Designing a small helical binder for a bullfrog CARD protein

A tyrosine sits midway along the site we are looking at, on a helix of a CARD domain-containing protein from Aquarana catesbeiana. Hydrophobic side chains lie beside it, and acidic ones just beyond. Our binder is a miniprotein of 66 residues.

The target: MKRHQKRDVHHGDIKRLCQQMHAYSDSSVRMIYEYYKDDLMNILGNIDTHALLSQLSEKNVLNAENYLSFANKCESDDLPAKLYQDILKLGREAVIGFWEFLCALQKVHPNPNLLAVLDEINHTGNTILY

The starting binder: SAFREYLAIALRLLLFRLRRRRAAAGSPSDESREIEREIEEAIAAARRGENLEAVERRLERLEARV

Structure prediction before any mutation:
Amino acid sequence: MKRHQKRDVHHGDIKRLCQQMHAYSDSSVRMIYEYYKDDLMNILGNIDTHALLSQLSEKNVLNAENYLSFANKCESDDLPAKLYQDILKLGREAVIGFWEFLCALQKVHPNPNLLAVLDEINHTGNTILY
Amino acid sequence: SAFREYLAIALRLLLFRLRRRRAAAGSPSDESREIEREIEEAIAAARRGENLEAVERRLERLEARV
Repeated sequence: MKRHQKRDVHHGDIKRLCQQMHAYSDSSVRMIYEYYKDDLMNILGNIDTHALLSQLSEKNVLNAENYLSFANKCESDDLPAKLYQDILKLGREAVIGFWEFLCALQKVHPNPNLLAVLDEINHTGNTILY
Repeated sequence: SAFREYLAIALRLLLFRLRRRRAAAGSPSDESREIEREIEEAIAAARRGENLEAVERRLERLEARV
């Protein structure tokens, strides 16, 4: 028996998340995103806003010029809600790109709350993909 | 089918919401255990593809209780 390695469920399941999202219908992608709204706003509120917007613009998830103008004019407390809504309005590819960004962020800066969300999404996929 | 997929996902997310609320409250109640069993049964029905319109109605009733 060669099975000796400790399996870290948290790390092993993140790779499958992007594949799962691309397999889901548009309505399913939207439903998952909307379900996690409060978790995402919490996570977004704890990230350096300008760094986040720059990365999302580089990935073509958002128009960074509009968000930099918004951030300069408004209180930062409103920006997570605005960002959440604008990603949703941009549609499926922006939503999936945002999940990919969060998976990459988790690898560099592990966050227990984000890990719990990503783990739940992976288990949801195990139920559906049959 | 996309409809089966939607219902199964919605039910699974509802189960996660129930479990989060149960963890915050400390220990399961009899009502909480009954709701969890009903969600798990609805998930199984959705996976089998059995009468998805009935599963949708079960989801709606369960959402009101969680």

All structures and binding outcomes here are computational predictions from modelled interfaces, not measurements.

The binder lays its first helix across the site, from target Tyr24, past that midway tyrosine, Tyr35, to Asp39 and Glu120. Mutations are always in the binder, and the residues they touch are the target's. Each design is compared with its parent, the best so far.

Design 1. We change alanine 8 to leucine, arginine 12 to tyrosine and phenylalanine 16 to serine. Ala8 touches Ile128, Arg12 hydrogen-bonds to Thr127, and Phe16 lies against Glu120 and His123. With these mutations, the binder likely ranks below the parent. Tyr12 reaches Ile128 but makes no hydrogen bond, Ser16 loses His123, and binder Arg20 loses its salt bridge to Asp39. The added packing apparently cannot cover those losses.

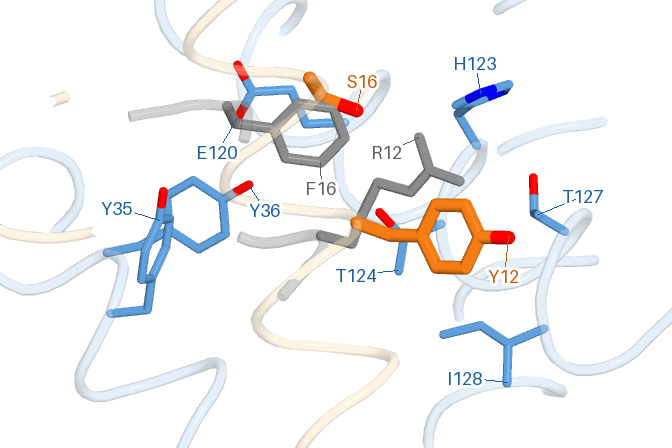
Arginine 12 to tyrosine and phenylalanine 16 to serine near target His123 and Thr127, with old side chains gray, new ones orange and target residues blue. Only one of the repeated predictions is pictured each time, with dashes for its possible hydrogen bonds; the description keeps to bonds found in a majority of the models.

Design 2. Now take isoleucine 9 to valine, alanine 10 to leucine and leucine 14 to methionine. Ile9 sits among Tyr24, Met31, Ile32, Thr124 and Ile128, Ala10 touches Met31, and Leu14 has no lasting partner. Predicted binding after these mutations is improved, and this becomes the parent. Val9 keeps the same neighbours, while Leu10 and Met14 both reach Tyr35. Covering that ring with nonpolar side chains plausibly helps, though the three mutations share the credit.

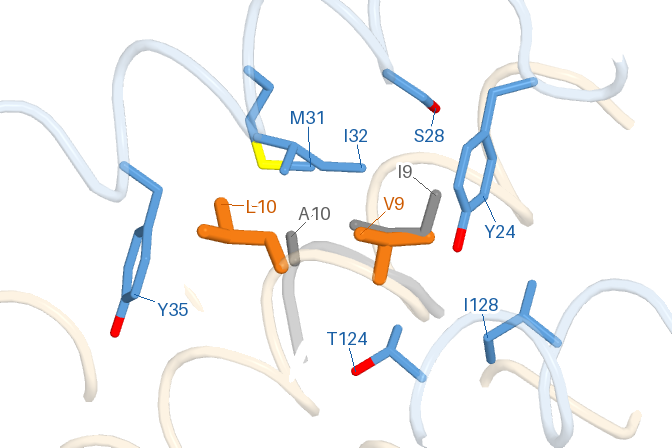
Isoleucine 9 to valine and alanine 10 to leucine, with target Met31, Ile32 and Tyr35.

Design 3. Here we have leucine 10 to tyrosine, leucine 13 to valine and arginine 20 to lysine. Leu10 covers Met31 and Tyr35, Leu13 nestles among Ile32, Tyr35, Tyr36 and Thr124, and Arg20 pairs with Asp39 and Glu120. Swap these in and the binder ends up far weaker in the prediction. No reliable pose emerges. Valine may be too short to fill leucine's place.

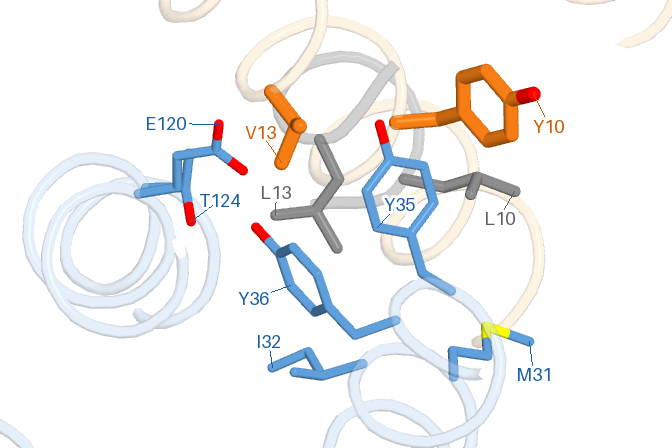
Leucine 13 to valine and leucine 10 to tyrosine, with target Met31, Ile32, Tyr35 and Tyr36.

Design 4. Consider glutamate 5 to aspartate, tyrosine 6 to glutamine and leucine 13 to alanine. Glu5 hydrogen-bonds to Ser25 and Ser28, Tyr6 rests on Ser27 and Met31, and Leu13 fills the hydrophobic centre. The computed verdict is greatly reduced binding, with no settled placement. Aspartate keeps the charge but may fall short of the serines, and alanine would leave a hollow.

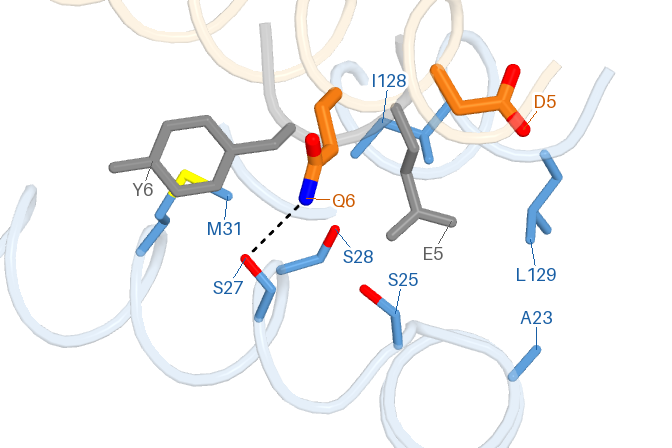
Glutamate 5 to aspartate and tyrosine 6 to glutamine, with target Ser25, Ser28 and Met31.

Design 5. We make arginine 12 to asparagine, phenylalanine 16 to glutamate and serine 27 to glycine. Arg12 now only leans on Thr127, Phe16 meets Glu120 and His123, and the binder's Ser27 lies in a loop without steady contact. With these, the binder likely ranks above the parent, and it takes over. Asn12 hydrogen-bonds to Thr124 and touches Ile128, Glu16 keeps the old neighbours, and binder Arg17 gains a salt bridge to Asp39. These polar pairings may explain the gain.

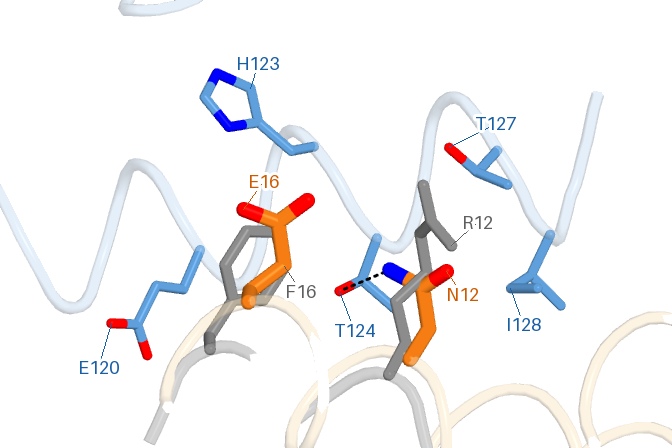
Arginine 12 to asparagine and phenylalanine 16 to glutamate, with target Glu120, His123 and Thr124.

Design 6. The mutations are tyrosine 6 to aspartate, leucine 13 to glycine and isoleucine 43 to threonine. Tyr6 covers Met31, Leu13 now reaches Ile121 too, and Ile43, on the second helix, grazes Ile128. Binding afterwards is predicted to fall sharply, and the pose is uncertain. Glycine would both empty the central pocket and loosen the helix.

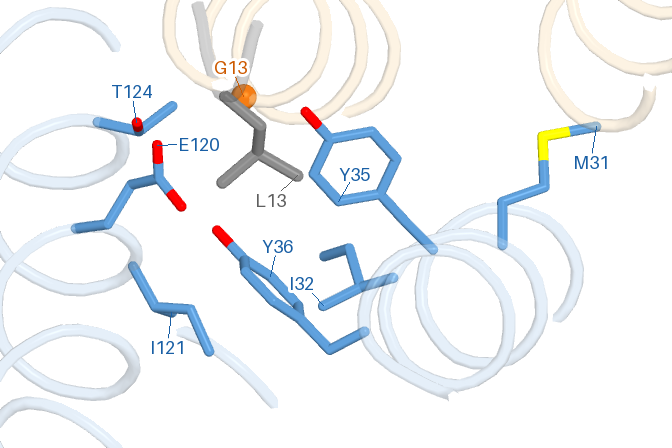
Leucine 13 to glycine, with target Ile32, Tyr35, Tyr36 and Ile121.

Design 7. Try methionine 14 to isoleucine, arginine 17 to alanine and arginine 47 to asparagine. Met14 and Arg17 flank Tyr35, Arg17 pairs with Asp39, and Arg47 hydrogen-bonds to the backbone of Thr127. Put these in and we expect a much weaker binder. There is no dependable pose to inspect, so the cause stays open, though branched isoleucine may fit poorly beside the ring.

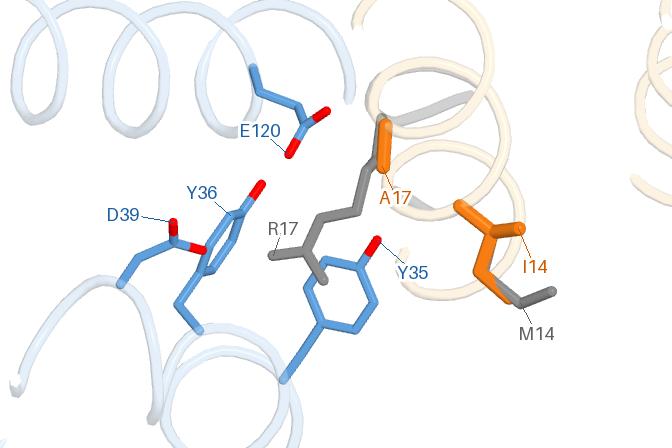
Arginine 17 to alanine and methionine 14 to isoleucine, with target Tyr35 and Asp39.

Design 8. We turn to glutamate 5 to serine, valine 9 to lysine and arginine 20 to alanine. Glu5 holds the serines, Val9 sits against Met31 and Ile32, and Arg20 touches Ala116 and pairs with Glu120. The predicted verdict is much poorer binding, without a clear pose. Lysine would put a charge into a greasy patch, just as polar links at both ends are cut back.

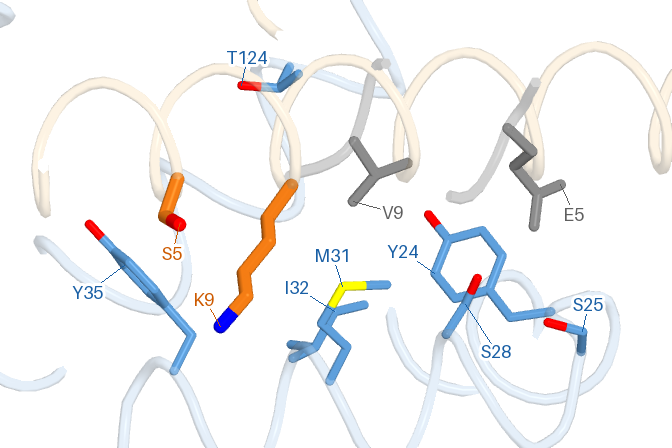
Valine 9 to lysine and glutamate 5 to serine, with target Ser25, Ser28, Met31 and Ile32.

Design 9. Take leucine 10 to phenylalanine, leucine 13 to tyrosine and arginine 20 to histidine. Both leucines touch Tyr35, and Arg20 pairs with Glu120. With these, the binder likely ranks far below the parent and finds no convincing position. The rings may crowd Tyr35, and histidine, mostly uncharged, is a poor substitute in a salt bridge.

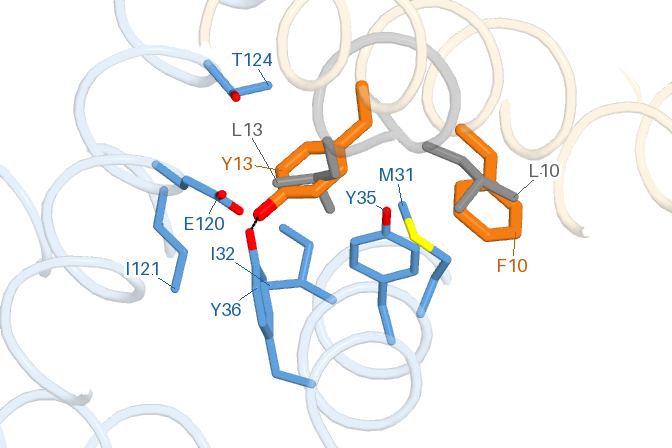
Leucine 13 to tyrosine and leucine 10 to phenylalanine, with target Met31, Tyr35 and Tyr36.

Design 10. Here come glutamate 5 to arginine, valine 9 to isoleucine and leucine 10 to asparagine. Glu5 bonds to the serines, while Val9 and Leu10 share Met31. Modelled binding after this is sharply reduced, and the placement is unresolved. Isoleucine sat at position 9 in the starting binder, so suspicion falls on the reversed charge and the lost leucine.

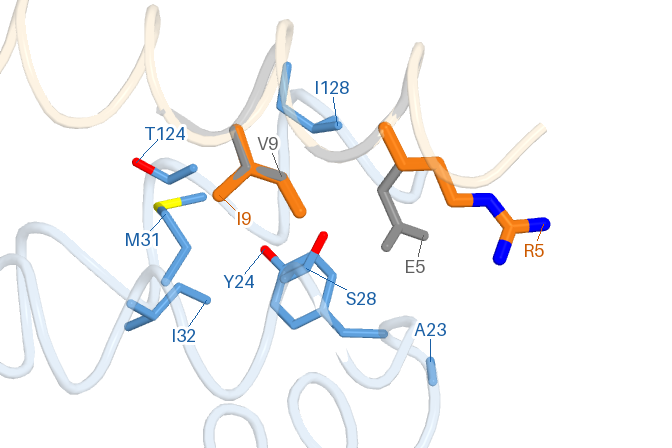
Glutamate 5 to arginine and valine 9 to isoleucine, laid onto the parent's pose near target Tyr24, Ser28 and Met31.

Design 11. Now we make tyrosine 6 to valine, leucine 10 to glycine and leucine 13 to valine. These residues line the target helix from Ser27 to Tyr36. Swap them and the predicted binder ends up far weaker, with no trustworthy pose. All three shrink, probably stripping cover from Met31 and Tyr35.

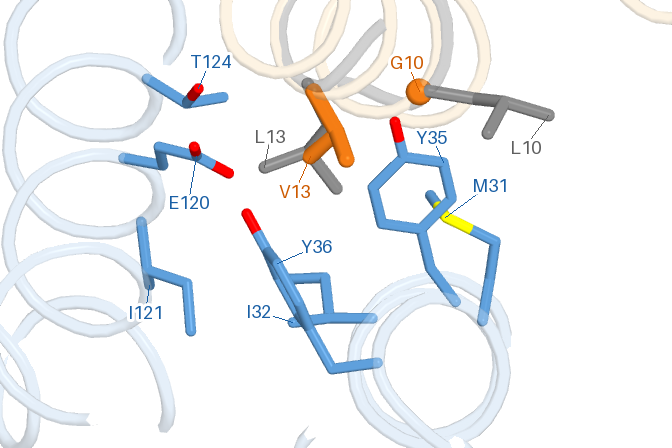
Leucine 13 to valine and leucine 10 to glycine, laid onto the parent's pose near target Met31, Ile32 and Tyr35.

Design 12. We change glutamate 16 to methionine, arginine 17 to tyrosine and arginine 20 to phenylalanine. Glu16 touches Glu120 and His123, and the arginines pair with Asp39 and Glu120. The computed verdict is a large loss of binding, and no firm pose appears. The acidic end of the site would face bulky, neutral groups with no charge to answer it.

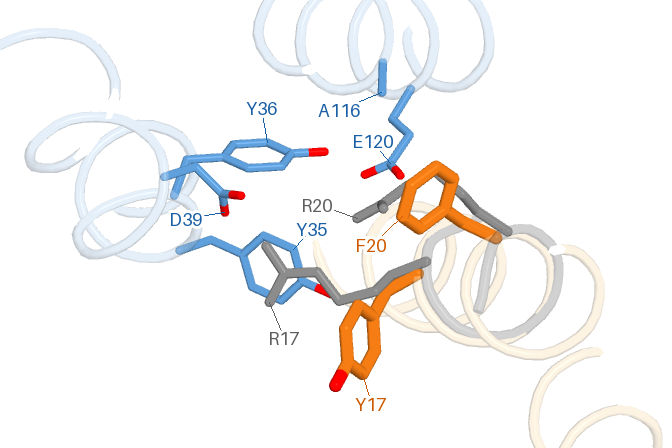
Arginine 17 to tyrosine and arginine 20 to phenylalanine, laid onto the parent's pose near target Asp39 and Glu120.

Design 13. Consider tyrosine 6 to phenylalanine, methionine 14 to serine and glutamate 16 to methionine. Tyr6 rests on Ser27 and Met31, Met14 on Tyr35, and Glu16 on Glu120 and His123. With these, the binder likely ranks below the parent. Phe6 and Met16 keep the same partners, but Ser14 only brushes Tyr35, which may account for the drop.

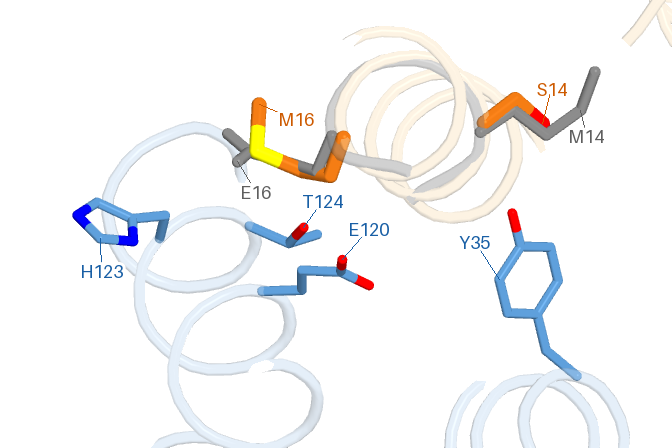
Glutamate 16 to methionine and methionine 14 to serine, with target Tyr35, Glu120 and His123.

Design 14. This one has leucine 10 to glycine, asparagine 12 to leucine and glutamate 16 to asparagine. Leu10 spans Met31 and Tyr35, Asn12 bonds to Thr124, and Glu16 meets Glu120 and His123. Predicted binding afterwards is greatly reduced. Gly10 hardly reaches Met31, Leu12 packs without a hydrogen bond, and Asn16 bonds to Thr124 but leaves His123. That replacement bond apparently cannot offset the lost packing.

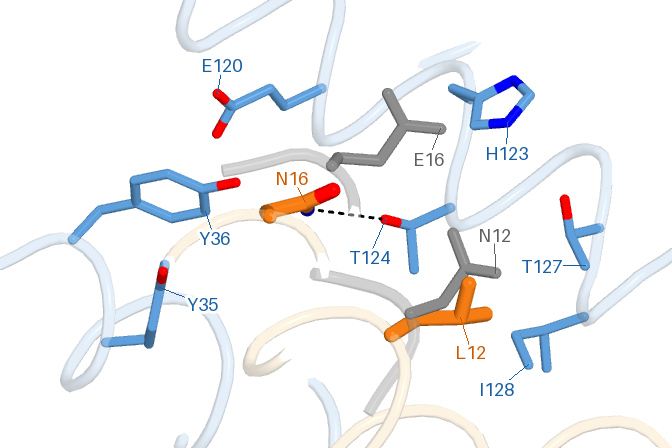
Asparagine 12 to leucine and glutamate 16 to asparagine, with target His123, Thr124 and Ile128.

Design 15. Take glutamate 5 to aspartate, leucine 13 to alanine and isoleucine 43 to glutamine. Glu5 holds the serines, Leu13 fills the centre, and Ile43 skims Ile128. Bring these in and we expect a far weaker binder, with no assured pose. The first two also appear in design 4, which points to that pair without separating them.

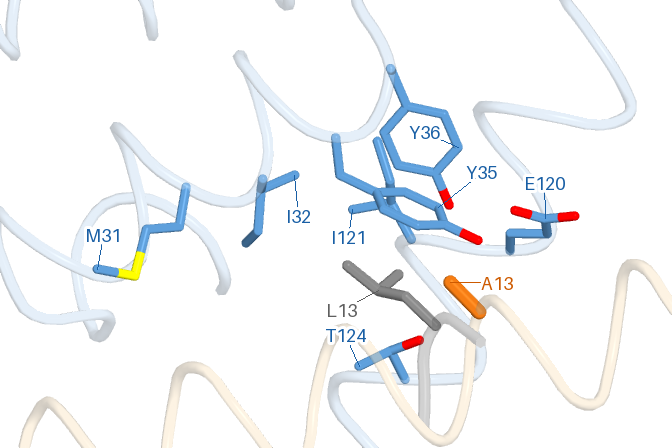
Leucine 13 to alanine, with target Ile32, Tyr35, Tyr36 and Ile121.

Design 16. We try glutamate 5 to isoleucine, leucine 10 to glutamate and asparagine 12 to glutamine. Glu5 bonds to Ser25 and Ser28, Leu10 covers Met31 and Tyr35, and Asn12 bonds to Thr124. The modelled verdict is severely reduced binding and an undetermined pose. The chemistry looks inverted, with a hydrocarbon facing hydroxyls and a charge facing methionine.

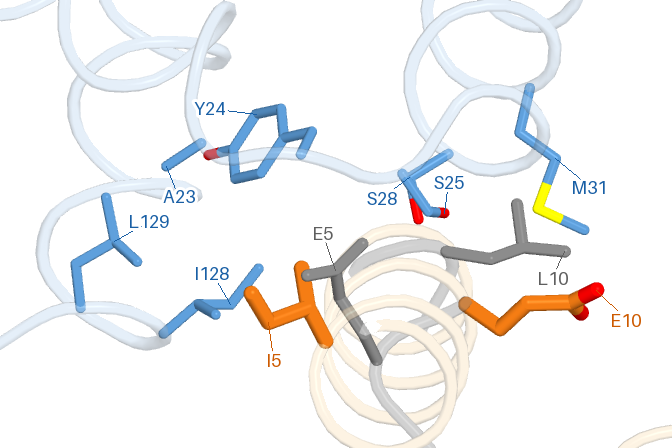
Glutamate 5 to isoleucine and leucine 10 to glutamate, with target Ser25, Ser28 and Met31.

Design 17. Here are valine 9 to methionine, asparagine 12 to histidine and leucine 13 to phenylalanine. Val9 and Leu13 share Ile32, and Asn12 bonds to Thr124. With these, the binder likely ranks far below the parent. Met9 adds Ser28 and Phe13 adds Met31, but His12 loses Thr124, and binder Glu5 lets go of Tyr24 and Ser25. The extra bulk may push the helix out of its seat.

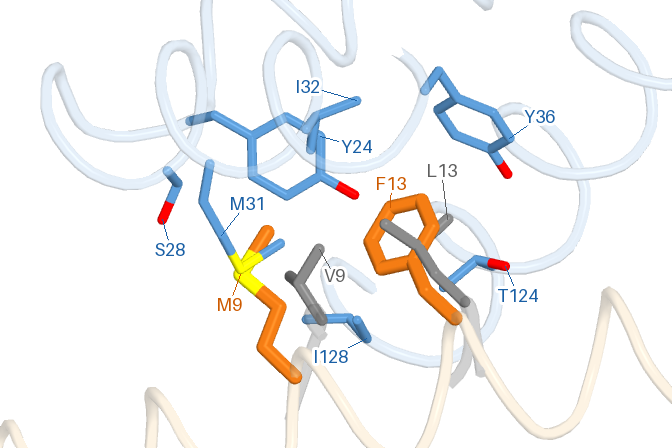
Leucine 13 to phenylalanine and valine 9 to methionine, with target Tyr24, Ser28, Met31 and Ile32.

Design 18. We make arginine 17 to glycine, isoleucine 43 to leucine and arginine 47 to methionine. Arg17 touches Tyr35 and Asp39, Ile43 grazes Ile128, and Arg47 bonds to Thr127. Predicted binding after these is about unchanged, so the parent stays. The salt bridge and hydrogen bond go, binder Met14 leaves Tyr35, and Met47 settles on Ile128. The contacts do not readily explain this tolerance, but neither arginine seems essential.

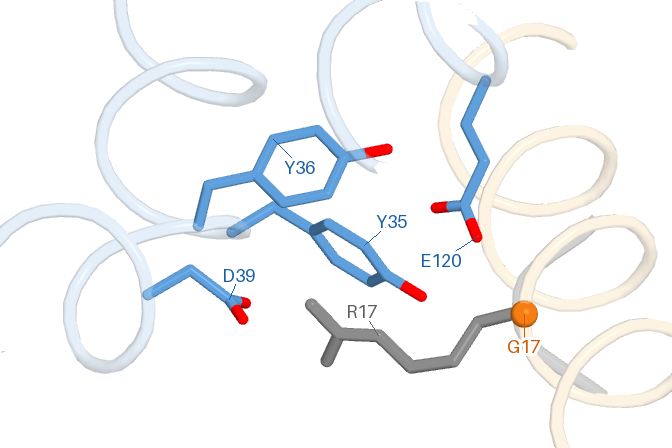
Arginine 17 to glycine, with target Tyr35, Asp39 and Glu120.

Design 19. Consider glutamate 5 to leucine, leucine 10 to glutamate and arginine 17 to proline. Glu5 holds the serines, Leu10 and Arg17 touch Tyr35, and Arg17 pairs with Asp39. Swap these in and the computed binder ends up much weaker, lacking a credible pose. The mismatches of design 16 return, and proline probably distorts the helix.

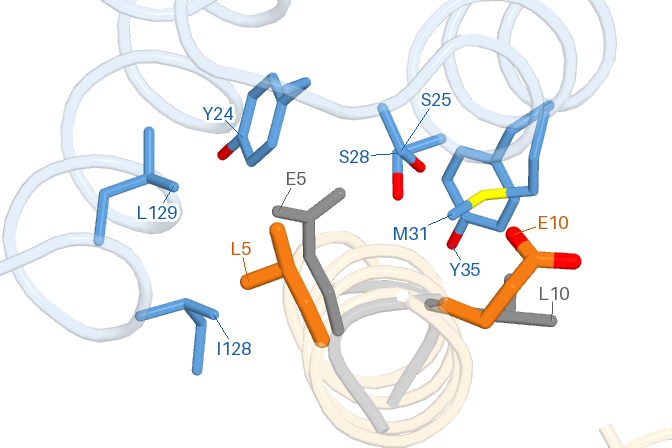
Glutamate 5 to leucine and leucine 10 to glutamate, laid onto the parent's pose near target Ser25, Met31 and Tyr35.

The best overall is design 5, which also carries the mutations of design 2. It is predicted to bind far better than the start, with a confidently modelled interface.

Its sequence: SAFREYLAVLLNLMLERLRRRRAAAGGPSDESREIEREIEEAIAAARRGENLEAVERRLERLEARV

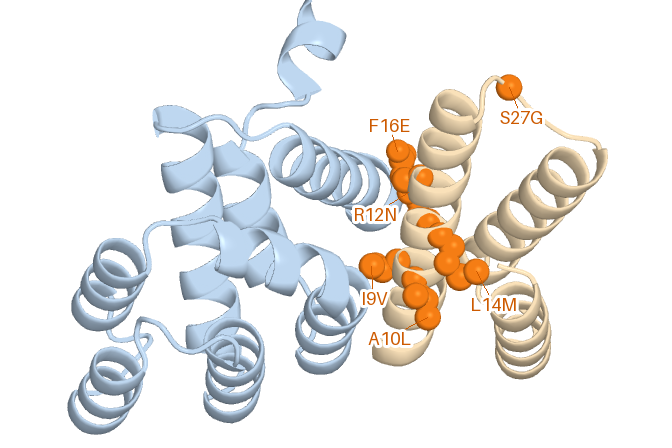
The final complex, with the target pale blue, the binder pale orange and side chains that differ from the start as orange spheres.

So what does this target want? Mutations always come in threes, so each preference is an inference. The predictions favor a hydrophobic stripe of moderate size on the binder: valine at 9, leucine at 10 and 13, and methionine at 14, covering target Met31, Ile32, Tyr35 and Tyr36, with an aromatic ring at 6 alongside.

Around that stripe they favor glutamate at 5 for target Ser25 and Ser28, asparagine at 12 for Thr124, and arginine at 20 for Glu120. Glutamate is accommodated at 16, and the arginines at 17 and 47 look more negotiable. Every design that replaces binder Glu5, Leu13 or Arg20 is predicted to do far worse. The predictions also advise against charges in the stripe, rings or small residues at 10 and 13, and proline in the binding helix.